Mutating a minibinder against a Sphingomonas DUF6950 family protein

The starting design is a 69-residue minibinder that sets two helices and their connecting loop against its target, a DUF6950 family protein from Sphingomonas. All structures and binding outcomes here are computed rather than measured.

Target: MHDLERRAQAVRATLSHWQGKPFAYGAVDCVKVGAWHLRQMGHHLTLGLAKAGTYRSAKGAKRALTKAGHDSVAAALLAGGLEQIPLAMALPGDLVLAEGSHGLESVGILIGNGAIAGFHEDAPDAGLQVIRLNSFAPVEAWRA

Starting design: MTEKEKSLIDFLLDYQSGGIQDETVKLMAEKLKEYIDAENIIAYLEEKVEKGKYPEEAKKLLEQVKKLQ

Backbone model:
Amino acid sequence: MHDLERRAQAVRATLSHWQGKPFAYGAVDCVKVGAWHLRQMGHHLTLGLAKAGTYRSAKGAKRALTKAGHDSVAAALLAGGLEQIPLAMALPGDLVLAEGSHGLESVGILIGNGAIAGFHEDAPDAGLQVIRLNSFAPVEAWRA
Amino acid sequence: MTEKEKSLIDFLLDYQSGGIQDETVKLMAEKLKEYIDAENIIAYLEEKVEKGKYPEEAKKLLEQVKKLQ
Repeated sequence: MHDLERRAQAVRATLSHWQGKPFAYGAVDCVKVGAWHLRQMGHHLTLGLAKAGTYRSAKGAKRALTKAGHDSVAAALLAGGLEQIPLAMALPGDLVLAEGSHGLESVGILIGNGAIAGFHEDAPDAGLQVIRLNSFAPVEAWRA
Repeated sequence: MTEKEKSLIDFLLDYQSGGIQDETVKLMAEKLKEYIDAENIIAYLEEKVEKGKYPEEAKKLLEQVKKLQ
């Protein structure tokens, strides 16, 4: 499958599967959505959180990541074989990271129209939403 | 062009409308030419410049596709 088709298909699949599902640490959170999306892109990654058991908070998610051997989401992406890229060079389907709670990055997926699929801090019950890139405030991008 | 190919270009124009760098527009054009004949890309983008939702984005992508000829 051509790379641009792969990206378009993965973005559509991720939105179709996750959009509107209420946020819940350990079940429907930005790291689990990000890992699921990377599998749609053809990566065999869990970011370590699939094996960490249950967690119900940002601190719990951070501990689960540390237990899996990673100091950060970025470290888990690197260990999974992904490459950090300039944000300006990101393509649809690439991941972006922003500062998050308790030393855990927030994960967003670039989908189009200056937008990412991600969770609003102010409205977790709205679930995965389309968020303006500027509002998400990413600090780095990763080639998926 | 197939409907699948048109849908892909429309998706890329929508992505581009969020304000991406010229280098990324060039990368998209390079990848697109690997997949779709340049004549077909050019004809479709010319239509989108005239009467599409994203005429400026279509113009930028069109310019990059033509430069790669």

The binder's first helix lays nonpolar side chains against target L4, A8, V11, L91 and P92, and makes polar contacts with E5, R12 and N113. Its second helix runs from target A88 and M89, past L91, to the stretch from H2 to E5. Each design is compared with the working design, the best so far, which is initially the starting sequence.

1. Binder F11, in the first helix, rests against target A8, V11 and P92. Is predicted binding enhanced by F11Y? No, it is essentially unaltered, and F11 stays. Tyrosine hydrogen-bonds to the target's I111 backbone but loses V11, while binder S7 loses its bond to target R12. Gains and losses may cancel.

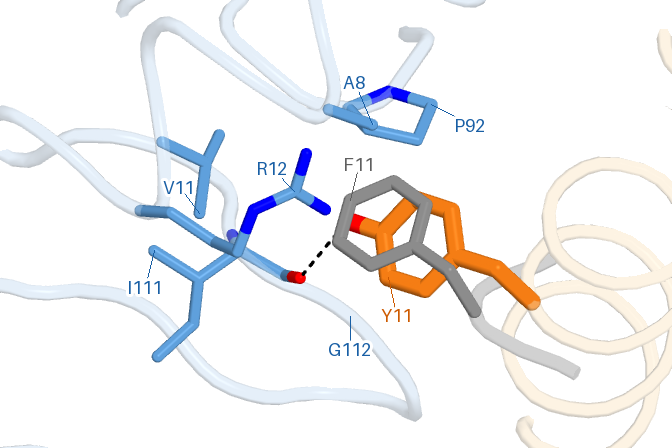
F11Y near target A8, V11, P92 and I111, with the old side chain gray, the new one orange and target residues blue. Dashes in these pictures mark polar contacts in a single prediction; only those that persist from model to model count as bonds in the text.

2. Binder Y15, also in the first helix, touches target L91, P92 and G112 and hydrogen-bonds to the A90 backbone. Does Y15I improve affinity? No, predicted affinity drops sharply. No reliable binding arrangement emerges, perhaps because short, branched isoleucine cannot fill the ring's space.

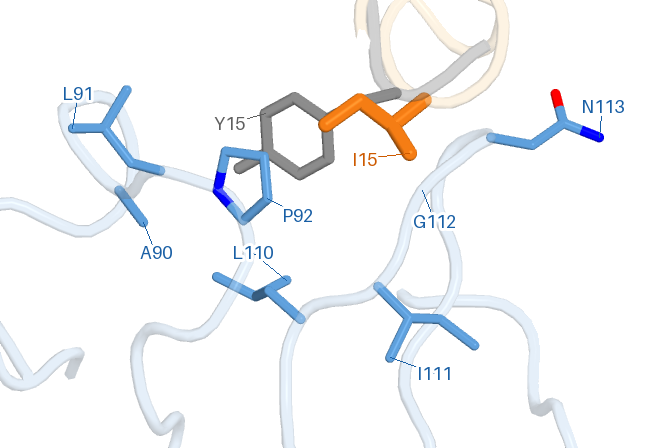
Y15I overlaid on the earlier pose, near target A90, L91, P92 and G112.

3. Y15F removes only the hydroxyl through which that tyrosine can bond to target A90. How does this affect binding? The predicted effect is neutral, and the mutation is not adopted. Phenylalanine keeps target L91, P92 and G112 and adds L110. Target E5 gains contact with binder L8 but loses its salt bridge to binder K4. The ring appears to matter more than the hydroxyl.

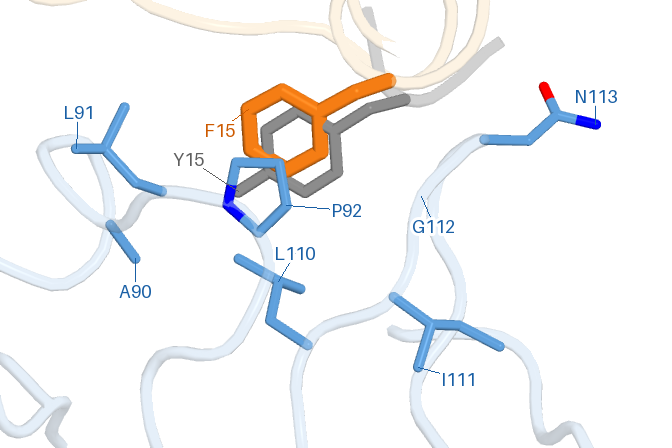
Y15F near target A90, L91, P92, L110 and G112.

4. Binder L8, in the first helix, lies against target L4. Does L8K leave binding intact? No, it severely impairs predicted binding, and the binder has no well-defined placement. A charged side chain probably suits this leucine-to-leucine contact poorly.

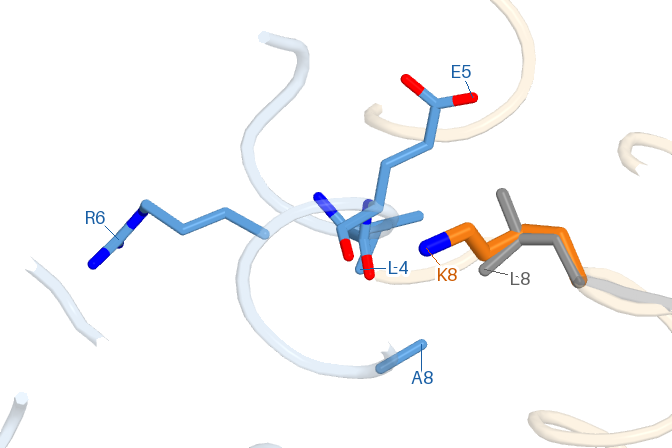
L8K overlaid on the earlier pose, near target L4, E5 and A8.

5. Binder T24, in the second helix, hydrogen-bonds to the target's A88 backbone. Is it true that T24A would leave binding unaffected? No, binding is predicted to rise, and this becomes the working design. Alanine gives up the bond and sits against target M89, while binder M28 now reaches target L91. The smaller side chain may let the helix settle more snugly.

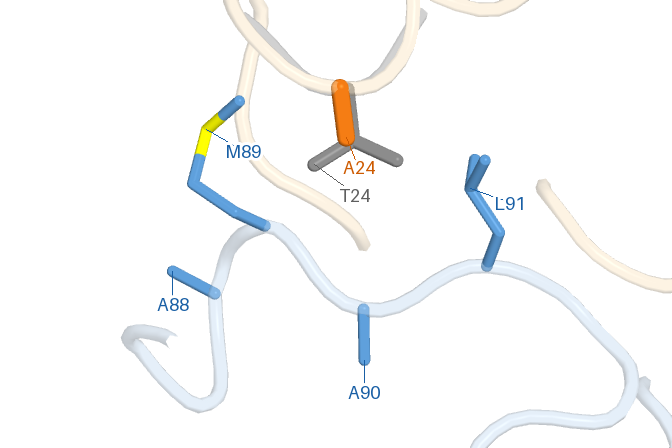
T24A near target A88, M89 and L91.

6. Binder Y35, in the second helix, touches target H2 and hydrogen-bonds to E5. Does binding get worse or better with Y35L? Better, by prediction, so the mutation joins T24A in the working design. Leucine nestles against both H2 and E5 without the hydrogen bond. A compact nonpolar group plausibly fits the histidine ring and the glutamate's carbon chain well.

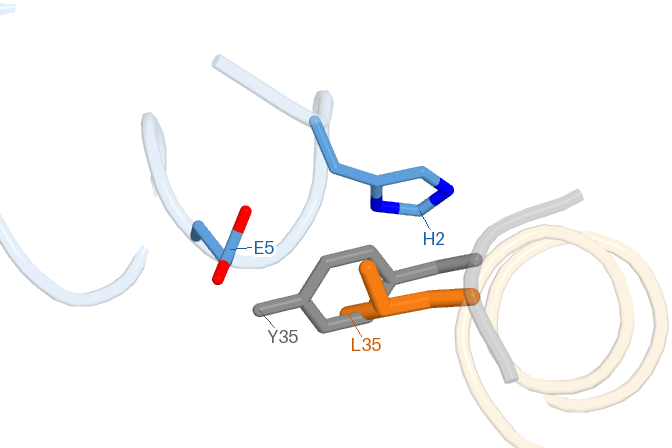
Y35L beside target H2 and E5.

7. Binder L32, in the second helix, contacts target L4. Is binding enhanced by L32D? No, predicted binding is greatly diminished, with no dependable bound structure. The likely cost is burying a carboxylate against a nonpolar side chain.

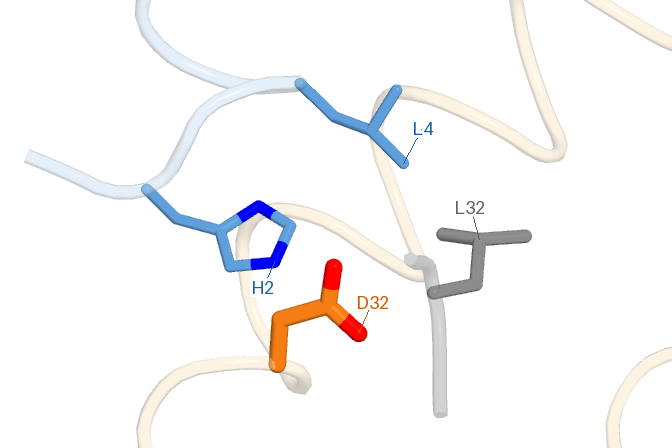
L32D overlaid on the earlier pose, near target H2 and L4.

8. Binder L35 now spans target H2 and E5. Does L35H improve affinity? No, computed affinity falls steeply. Histidine keeps H2 but loses E5, and binder E34 loses its hydrogen bond to target H2. The polar ring seems a poor substitute for leucine's nonpolar surface.

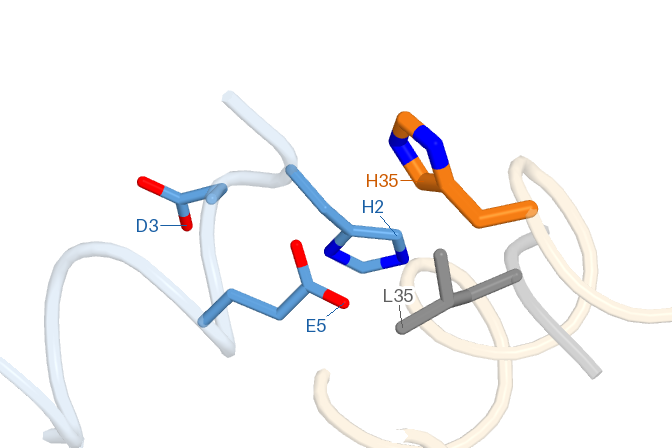
L35H beside target H2, D3 and E5.

9. In the working design, binder Y15 lies against target I111 and G112, while binder I20, in the loop, makes no lasting target contact. What effect does Y15K/I20V have? A strongly unfavourable one: predicted binding suffers and the binder's placement becomes uncertain. Trading the ring for a charge is the likelier cause, though neither mutation is tested alone.

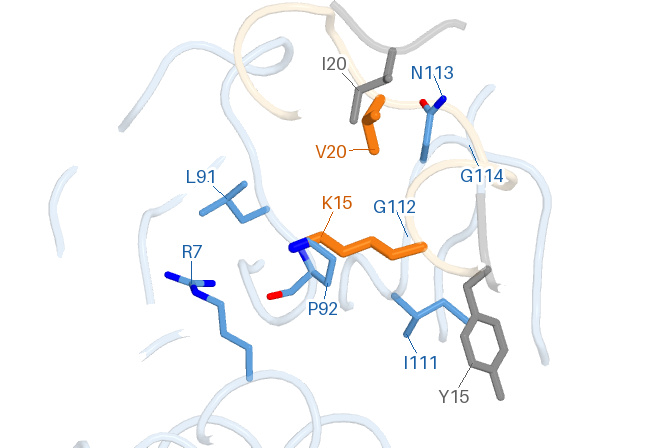
Y15K/I20V overlaid on the earlier pose, near target L91, P92, I111 and G112.

10. Binder Y15 touches target I111 and G112, and binder L27, in the second helix, touches target L91. Does Y15I/L27F leave binding intact? No, it badly impairs modelled binding, and no convincing complex forms. The earlier Y15I result suggests that losing the ring could suffice, leaving the effect of L27F unknown.

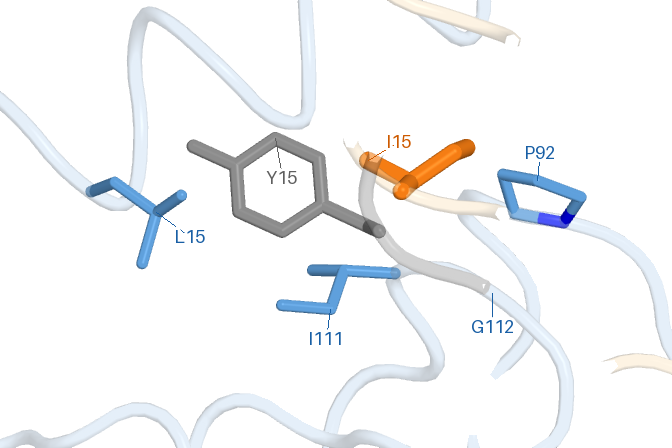
Y15I near target P92, I111 and G112.

11. Would L35N, replacing the binder leucine that meets target H2 and E5, leave binding unaffected? No, binding is expected to drop substantially. Asparagine, like histidine, retains only H2. Leucine and tyrosine both engage E5 as well, so this position probably needs enough nonpolar bulk to span the pair.

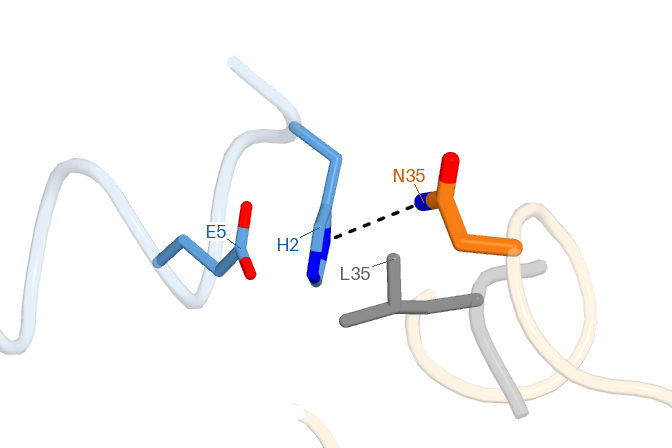
L35N beside target H2 and E5.

12. Binder F11 still covers target A8, V11 and P92. Does binding get worse or better with F11D? Much worse, by prediction, and the binder cannot be placed reliably. Tyrosine is tolerated here, so this nonpolar patch apparently accepts either ring but not a small, charged group.

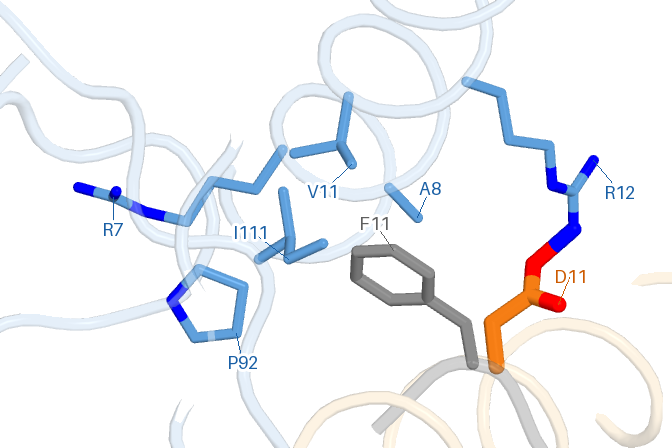
F11D near target A8, V11 and P92.

13. Binder K31, in the second helix, lies along target D3, L4 and L91, forms a salt bridge with D3 and hydrogen-bonds through its backbone to H2. Is binding enhanced by K31A? No, computed binding is much diminished. Alanine retains the backbone bond and L4 but loses D3 and L91. Lost charge, lost reach or both could be responsible.

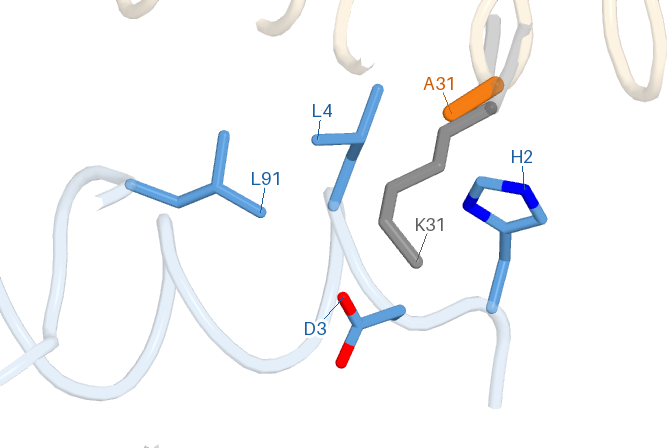
K31A among target H2, D3, L4 and L91.

14. K31M puts a long, neutral side chain in place of that lysine, the partner of target D3. Does it improve affinity? No, predicted affinity drops heavily. Methionine preserves the backbone bond to target H2 and the contacts with D3, L4 and L91, but cannot form the salt bridge. This points to the positive charge as the important feature.

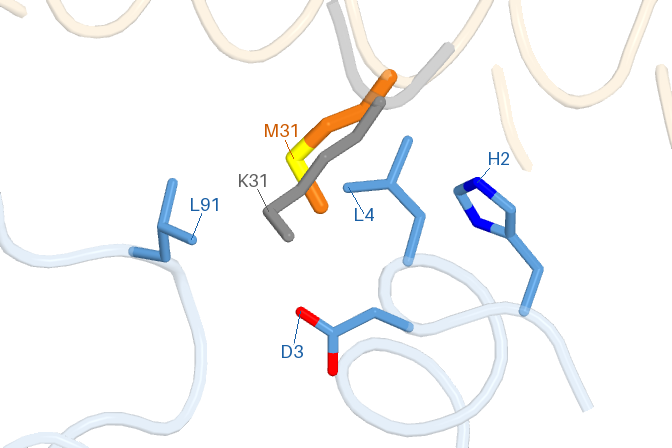
K31M among target H2, D3, L4 and L91.

15. Binder E34, in the second helix, hydrogen-bonds to target H2. How does E34L affect binding? Unfavourably: predicted binding suffers greatly. Leucine only grazes H2 and its side chain cannot hydrogen-bond, which suggests that a polar partner is needed here.

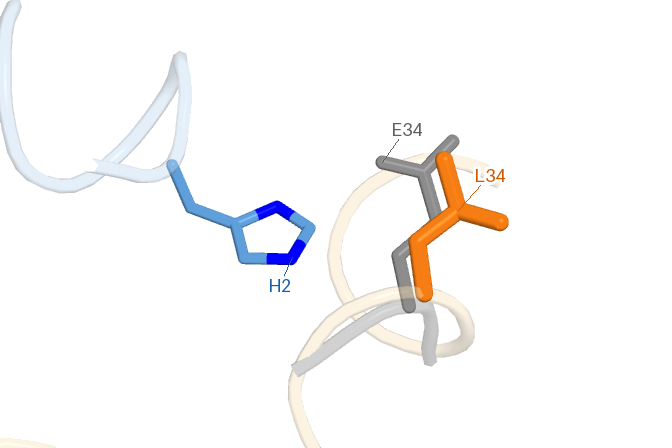
E34L beside target H2.

16. Binder Y15 meets target I111 and G112, while binder I20 has no persistent target partner. Does Y15F/I20A leave binding intact? Yes, and it improves predicted binding, becoming the working design. F15 rests on target L91, P92 and G112, and A20 still makes no regular contact. Y15F alone is neutral in the starting design and I20A is never tested alone, so neither can take the credit, and the contacts do not fully explain the gain.

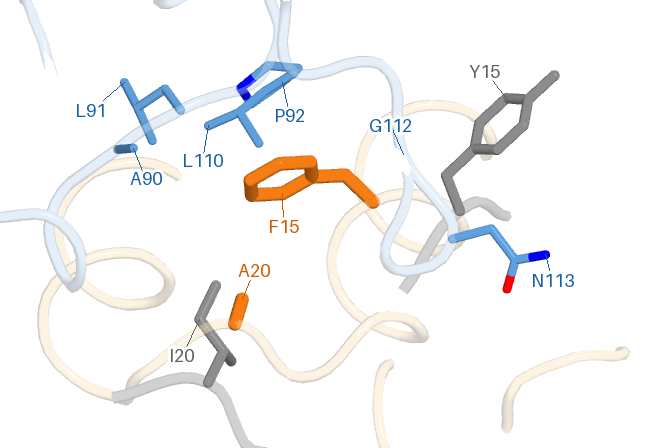
Y15F/I20A near target L91, P92 and G112, with the old binder overlaid on the new pose.

The best design overall is Y15F/I20A/T24A/Y35L. It is predicted to bind far better than the starting design, through a confidently modelled interface.

Final design: MTEKEKSLIDFLLDFQSGGAQDEAVKLMAEKLKELIDAENIIAYLEEKVEKGKYPEEAKKLLEQVKKLQ

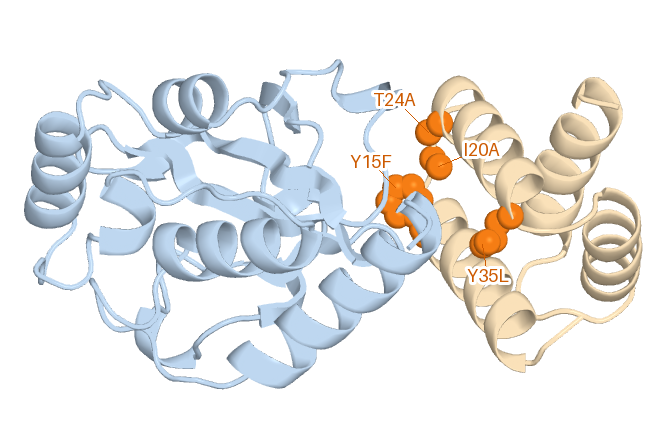
The whole final complex, with the target pale blue, the binder pale orange and the side chains changed by Y15F/I20A/T24A/Y35L as orange spheres.

Against this target, the predictions favour a nonpolar core with specific polar contacts around it. Binder positions 11 and 15 do best with aromatic rings, the former over target A8, V11 and P92 and the latter by L91, P92 and G112. Binder leucines 8, 12 and 32 gather around target L4, and binder L27 and M28 cover target L91, although positions 12, 27 and 28 are not tested individually. Alanine is preferred to threonine at binder position 24, and leucine to tyrosine at 35, even at the cost of hydrogen bonds. Alanine at 20 is supported only alongside F15.

Among the polar contacts, the predictions favour lysine at binder position 31 for target D3 and glutamate at 34 for target H2. Binder S7 also bonds to target R12, and binder D14 and S17 to target N113, but these positions are not varied. The changes to avoid in the binder are charges in the core at 8, 11 or 32, loss of the ring at 15, histidine or asparagine at 35, and nonpolar replacements at 31 or 34.